Client: My target is a DUF4258 domain-containing protein: MAIVERIKGSLKIIIWRRHARREAEDENISESMLEDALRKEFVLVEHYPQDPYGEGALVIVFIDGKPVHMVLSPRESLCYLVTVYVPDPARWDPTFTRRKRK

The starting nanobody is: QVQLQESGGGLVQAGGSLRLSCAGSGRLSNYAIIAWFRQAPGKEREFVSSIVTFNDYIVYRDSVKGRFTIARDNAANAVYLQMNSLKPEDTAVYYCAALSSTVPEFYWGQGTQVTVSS

The predicted pose of the binder on its target:
Amino acid sequence: MAIVERIKGSLKIIIWRRHARREAEDENISESMLEDALRKEFVLVEHYPQDPYGEGALVIVFIDGKPVHMVLSPRESLCYLVTVYVPDPARWDPTFTRRKRK
Amino acid sequence: QVQLQESGGGLVQAGGSLRLSCAGSGRLSNYAIIAWFRQAPGKEREFVSSIVTFNDYIVYRDSVKGRFTIARDNAANAVYLQMNSLKPEDTAVYYCAALSSTVPEFYWGQGTQVTVSS
């Protein structure tokens, strides 16, 4: 099953890692806004088939016009939200879906 | 997989205008992001503008902001780039690109040449 389908099927229960919760707090983004955005529409940015947390992905959502990156690790019935951050324009192109070359 | 066709390029004097069009073999609204990039001879391909199809979030490269306008026409299944106040440094091949929600690679058109003479 493709990673996007696995993510979509896992979003009934979202388990926030402590770092992700703190990062959302620092960016003044409520957990409910982020979960609602994730369940509504997300875009796959990177796929991590060999992540230490199991198969994972970087996705982007948009909250009030603000791009937000999230690293997700879907399990069968639940999804770990591993990290949340606002992408750095020094590292990402203006779509925030492509890394800048070094 | 979408095939993208750019049109509207050509030769124009500095200060002039051109409108580029991007049409797709499939529905462009099925892709999350439609973007314009450009590449001048001897330079890397660079971002120009993008639009997120499901919320109309728009980004411009700083050097074109206020001169270029990206717009979507869902009925015509097209995305446009209106280029005003053109400068010789805007000379490049302009590419339309599409990113789906599910595949983390852009699909690229073949490009259309824009040449701005001084």

Where do they meet?

Consultant: Mainly along the target's strand around Val43 and Leu44, at Phe62, and on its loop from Pro94 to Arg98. Numbering runs sequentially along each chain, with no antibody scheme. All structures and binding effects here are computed, and none is measured.

Client: Each round alters the template, the best nanobody so far. What about tyrosine 31 to glutamate in CDR1, with aspartate 56 to asparagine in CDR2?

Consultant: The pair is predicted to bind better and becomes the template. Neither position touches the target steadily before or after, so contacts don't explain the gain, and neither change can be credited alone.

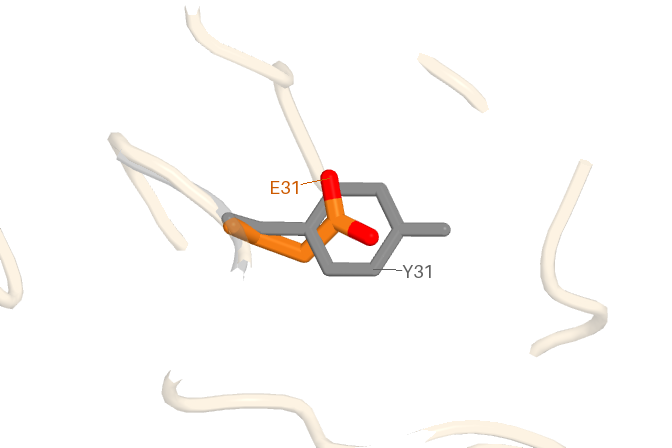
Tyrosine 31 to glutamate, with old side chain gray and new orange; target residues, blue in close-ups, are too distant to appear. The close-ups each come from a single predicted structure, whose polar contacts are dashed; a bond that most other predictions lack is treated as absent in the text.

Client: Phenylalanine 54 to valine in CDR2, with leucine 99 to phenylalanine in CDR3?

Consultant: Predicted affinity falls sharply. Phe54 lies against the target's Glu41, Val43 and Phe62, and Leu99 against its Val43 and Thr97. The variant has no reliable placement, and either change could be responsible.

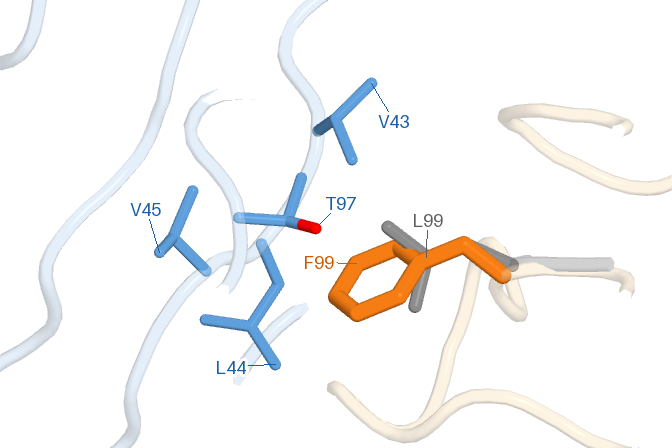
Leucine 99 to phenylalanine, with target Val43, Leu44, Val45 and Thr97.

Client: Phenylalanine 54 to arginine?

Consultant: Computed binding goes far down, with no trustworthy complex. Arginine could in principle pair with the target's Glu41, but probably replaces the ring poorly against nonpolar Val43 and Phe62.

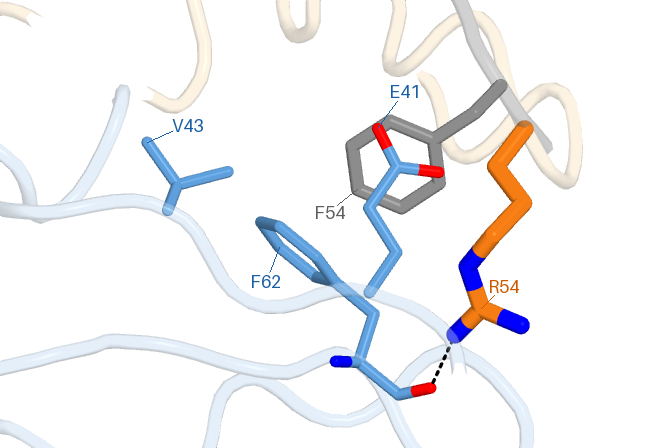
Phenylalanine 54 to arginine, with target Glu41, Val43 and Phe62.

Client: Proline 104 to tryptophan, in CDR3?

Consultant: It is predicted to bind much worse, and its position is uncertain. Proline rests on the target's Leu44 and Val45. Tryptophan may be too bulky there, or the loop may need proline's stiffness.

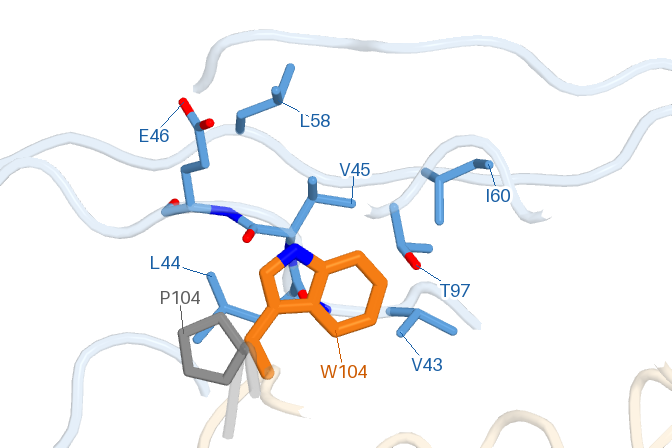
Proline 104 to tryptophan, overlaid on the earlier pose, with target Leu44, Val45 and Glu46.

Client: Tyrosine 57 to valine in CDR2, with leucine 99 to valine?

Consultant: Predicted affinity drops steeply, and no dependable pose emerges. Tyr57 covers the target's Phe62 and Gly65, while Leu99 reaches its Val43 and Thr97. Valine might fall short in either place.

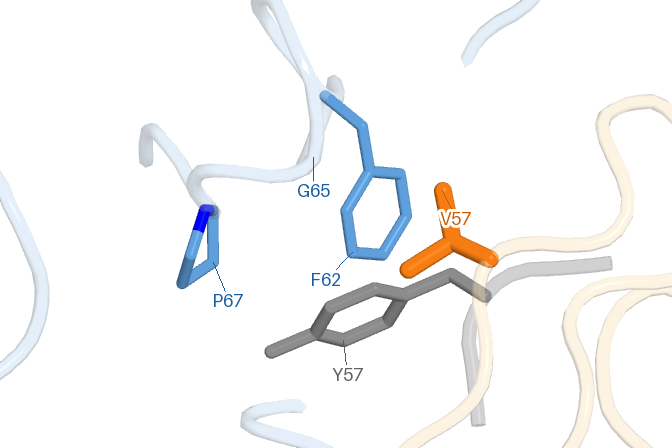
Tyrosine 57 to valine, with target Phe62, Gly65 and Pro67.

Client: Leucine 99 to asparagine?

Consultant: Computed binding goes down heavily, leaving the docking uncertain. Asparagine perhaps gives up leucine's nonpolar contact with the target's Val43 and Thr97 without reaching a polar partner.

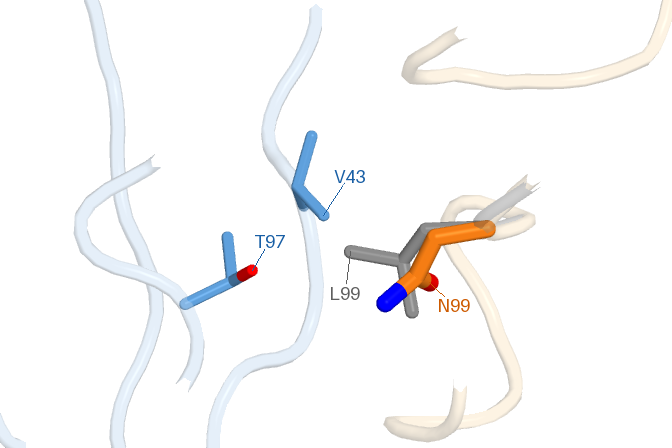
Leucine 99 to asparagine, with target Val43 and Thr97.

Client: Phenylalanine 106 to leucine, in CDR3?

Consultant: That is predicted to bind far worse, with no convincing arrangement. The ring meets the target's Thr95 and Arg98, and leucine, though hydrophobic, may lack the flat face to cover both.

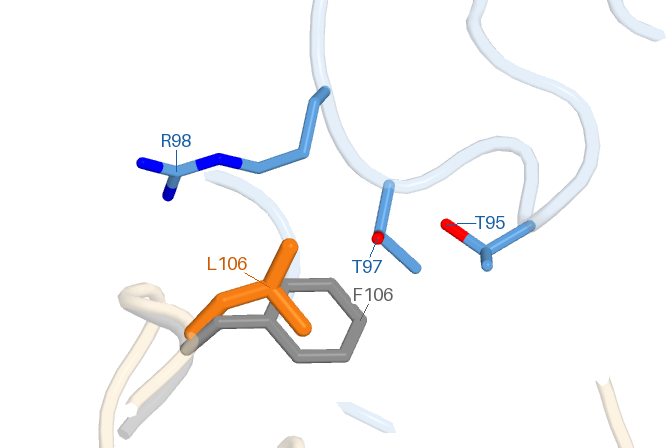
Phenylalanine 106 to leucine, with target Thr95, Thr97 and Arg98.

Client: Serine 101 to histidine, in CDR3?

Consultant: Predicted affinity is about unchanged, so the template keeps serine. Histidine trades contact with the target's Val43 for contact with Glu41, hydrogen-bonding to it and to the Phe42 backbone. The backbone-to-backbone hydrogen bond with Leu44 persists. Extra polar bonds may simply offset the cost of shedding water.

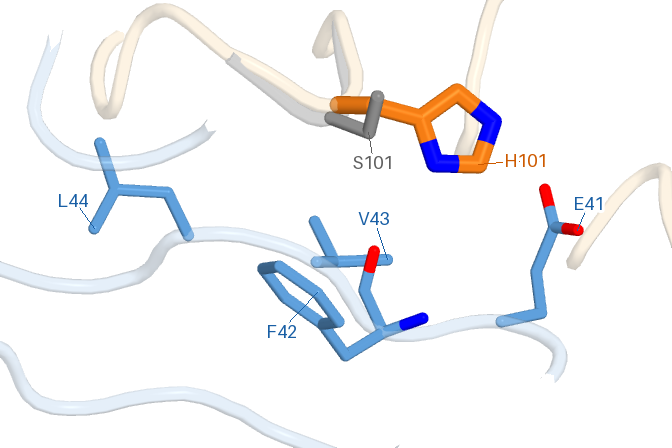
Serine 101 to histidine, with target Glu41, Phe42, Val43 and Leu44.

Client: Leucine 99 to lysine?

Consultant: Predicted affinity rises sharply, and this becomes the template. Lysine keeps the contact with the target's Thr97, gives up Val43, and hydrogen-bonds to the Leu44 backbone. The nanobody's Pro104 loses touch with Val45. Lysine's long chain probably preserves some packing while delivering its amine to a backbone oxygen.

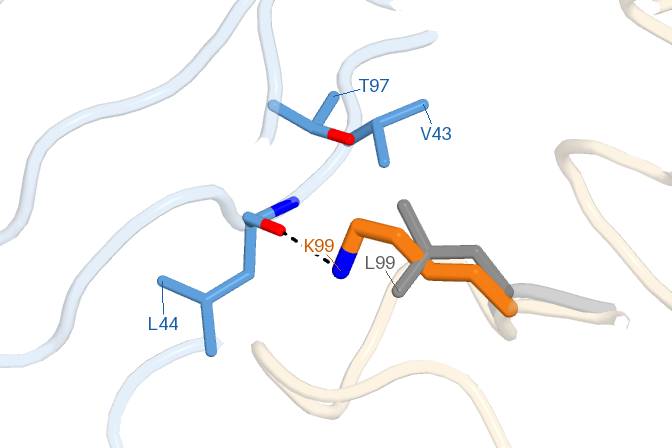
Leucine 99 to lysine, with target Val43, Leu44 and Thr97.

Client: Tyrosine 57 to asparagine, with serine 101 to aspartate?

Consultant: Together they are predicted to bind much worse. Asn57 hydrogen-bonds to the target's Gly65 backbone but abandons Phe62. Asp101 retains the Val43 contact and Leu44 bond, yet brings negative charge near Glu41. Lost packing and repulsion are both plausible causes.

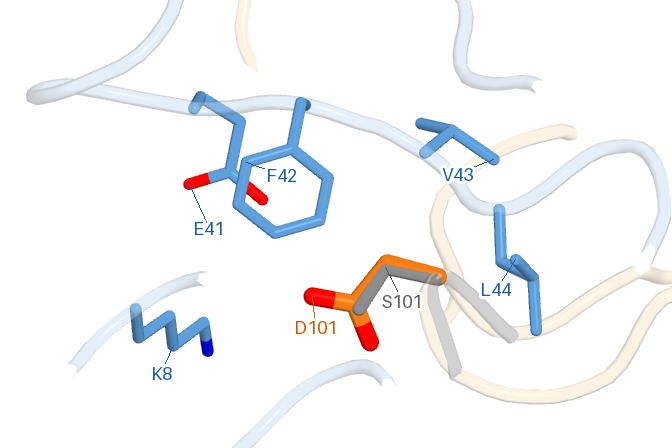
Serine 101 to aspartate, with target Glu41, Val43 and Leu44.

Client: Lysine 99 to leucine, with neighboring serine 100 to threonine?

Consultant: Computed binding goes a long way down. Leucine regains the target's Val43 but loses the Leu44 hydrogen bond, and framework residues Phe37 and Trp108 leave the target's Arg98. Position 100 only grazes Val43 either way. Given the previous leucine-lysine comparison, losing lysine likely explains much of this.

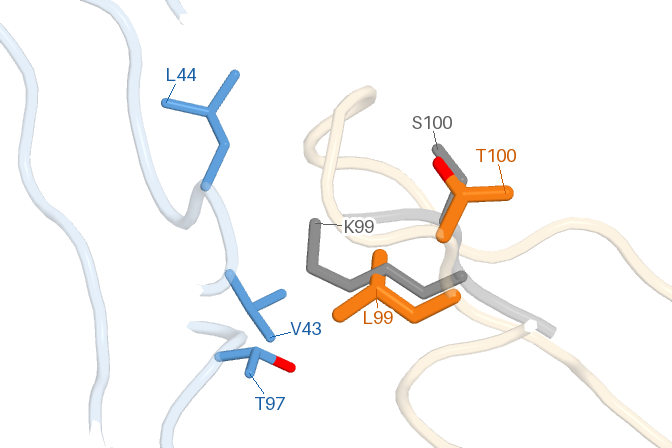
Lysine 99 to leucine and serine 100 to threonine, with target Val43, Leu44 and Thr97.

Client: Valine 52 to serine, in CDR2?

Consultant: Predicted affinity falls greatly. Valine touches the target's Phe62, whereas serine has no steady partner. The nanobody's Tyr57 also loses Phe62 and Gly65, and new contacts from its Ile33 and Asn55 don't compensate. Valine seems to support the hydrophobic cluster around Phe62.

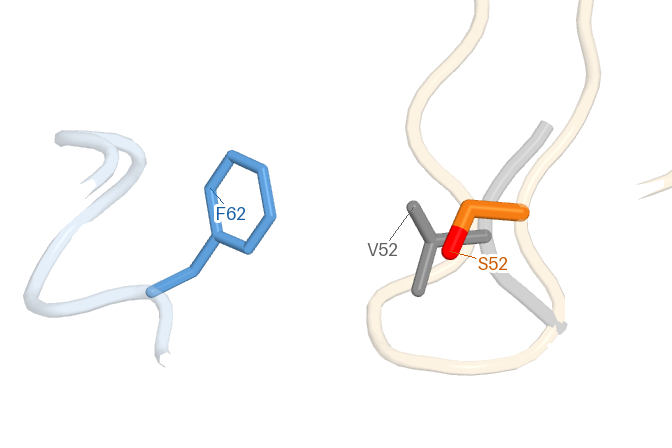
Valine 52 to serine, with target Phe62.

Client: Phenylalanine 106 to leucine, now alongside Lys99?

Consultant: Again it is predicted to bind far worse. This time there is a pose to read: leucine keeps the target's Arg98 but loses Thr95, supporting the idea that the ring spans both.

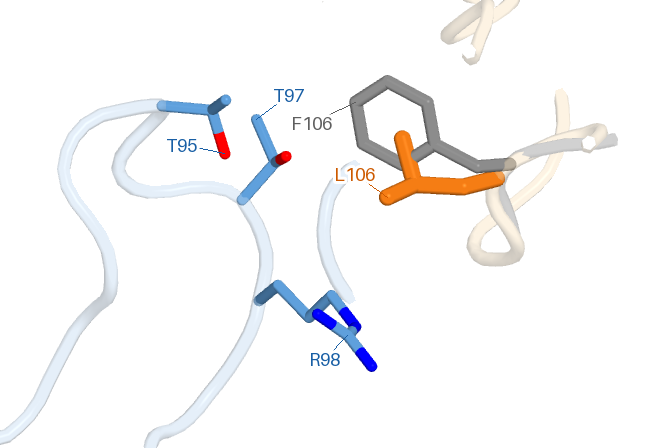
Phenylalanine 106 to leucine, with target Thr95, Thr97 and Arg98.

Client: Phenylalanine 54 to lysine?

Consultant: Computed binding goes down steeply. Lysine forms a salt bridge with the target's Glu41 but lets go of Val43 and Phe62. The charge pair apparently cannot repay that lost nonpolar contact.

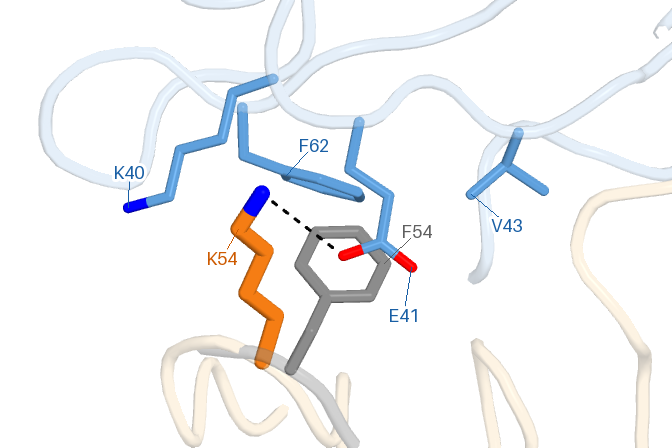
Phenylalanine 54 to lysine, with target Glu41, Val43 and Phe62.

Client: Lysine 99 to isoleucine, with phenylalanine 106 to tryptophan?

Consultant: Predicted affinity falls a great deal. Isoleucine loses the bond to the target's Leu44 and only brushes Thr97. Tryptophan keeps Thr95 and Arg98 and hydrogen-bonds to Thr97, while the nanobody's Phe37 and Trp108 lose Arg98. This resembles the earlier lysine removal, so tryptophan's own effect stays unknown.

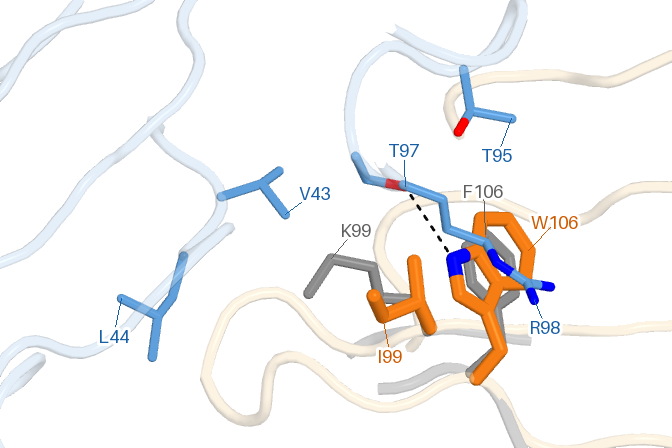
Lysine 99 to isoleucine and phenylalanine 106 to tryptophan, with target Leu44, Thr95, Thr97 and Arg98.

Client: Lysine 99 to threonine?

Consultant: The variant is predicted to bind much worse and cannot be placed reliably. Threonine can donate a hydrogen bond but, like asparagine, is probably too short to reach the target's Leu44 backbone.

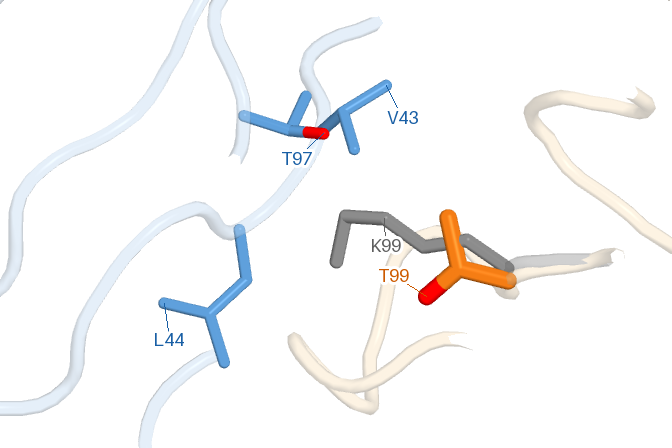
Lysine 99 to threonine, with target Val43, Leu44 and Thr97.

Client: Phenylalanine 54 to tryptophan?

Consultant: Computed binding goes down, though less than with lysine. Tryptophan meets the same target residues, Glu41, Val43 and Phe62, so contacts don't explain the loss. The larger ring may fit less neatly.

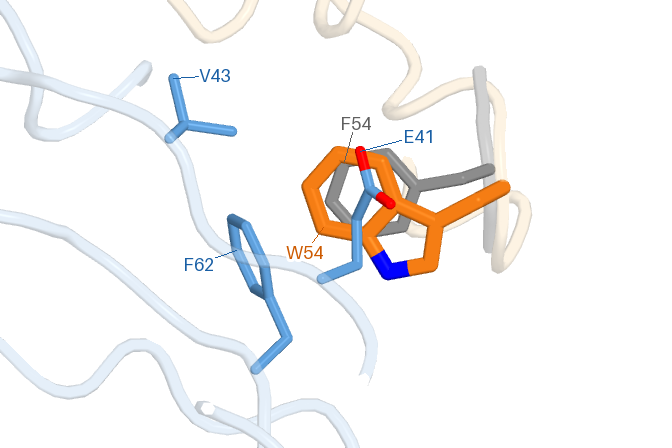
Phenylalanine 54 to tryptophan, with target Glu41, Val43 and Phe62.

Client: Tyrosine 57 to phenylalanine, with valine 59 to leucine, both in CDR2?

Consultant: Predicted affinity falls sharply. Position 57 still lies against the target's Phe62 and Gly65, and position 59 still just skims Pro94. The contacts reveal no cause, and the two changes cannot be separated.

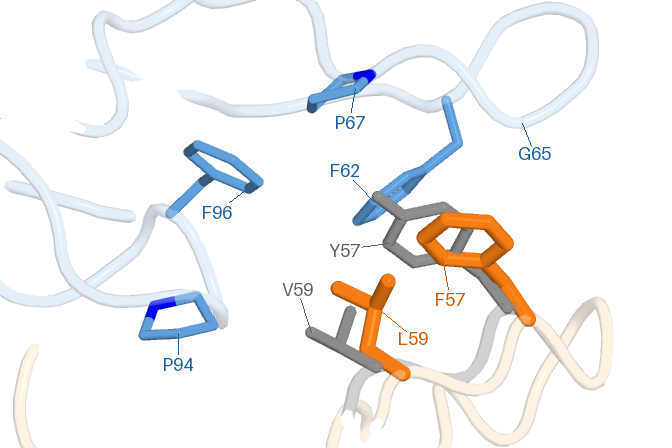
Tyrosine 57 to phenylalanine and valine 59 to leucine, with target Phe62, Gly65 and Pro94.

Client: Which design comes out best?

Consultant: The template carrying Glu31, Asn56 and Lys99, predicted to bind far better than the start, with a confidently modelled interface: QVQLQESGGGLVQAGGSLRLSCAGSGRLSNEAIIAWFRQAPGKEREFVSSIVTFNNYIVYRDSVKGRFTIARDNAANAVYLQMNSLKPEDTAVYYCAAKSSTVPEFYWGQGTQVTVSS

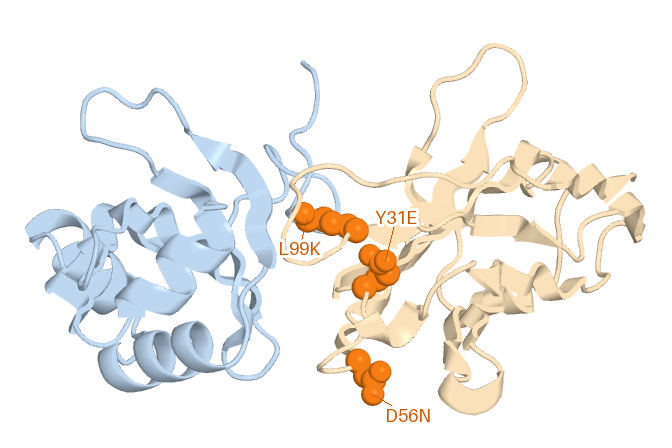
The final complex, target pale blue and nanobody pale orange, with changed side chains as orange spheres.

Client: So what does this target want from a binder?

Consultant: The predictions favor hydrophobic cover for the target's Val43 and Phe62, supplied by the nanobody's Val52, Phe54 and Tyr57. At the target's Leu44 they favor backbone hydrogen bonding, from the long side chain of Lys99 and the main chain of position 101, where serine and histidine both serve. They also favor compact Pro104 beside Leu44, and the Phe106 ring against the target's Thr95 and Arg98, with framework Phe37, Phe47 and Trp108 contacting that same loop.

They argue against positive charge or extra bulk at 54, serine at 52, short polar residues at 99, tryptophan at 104 and leucine at 106. Replacing Tyr57 or putting an acid at 101 also looks risky, though those changes only appear in pairs.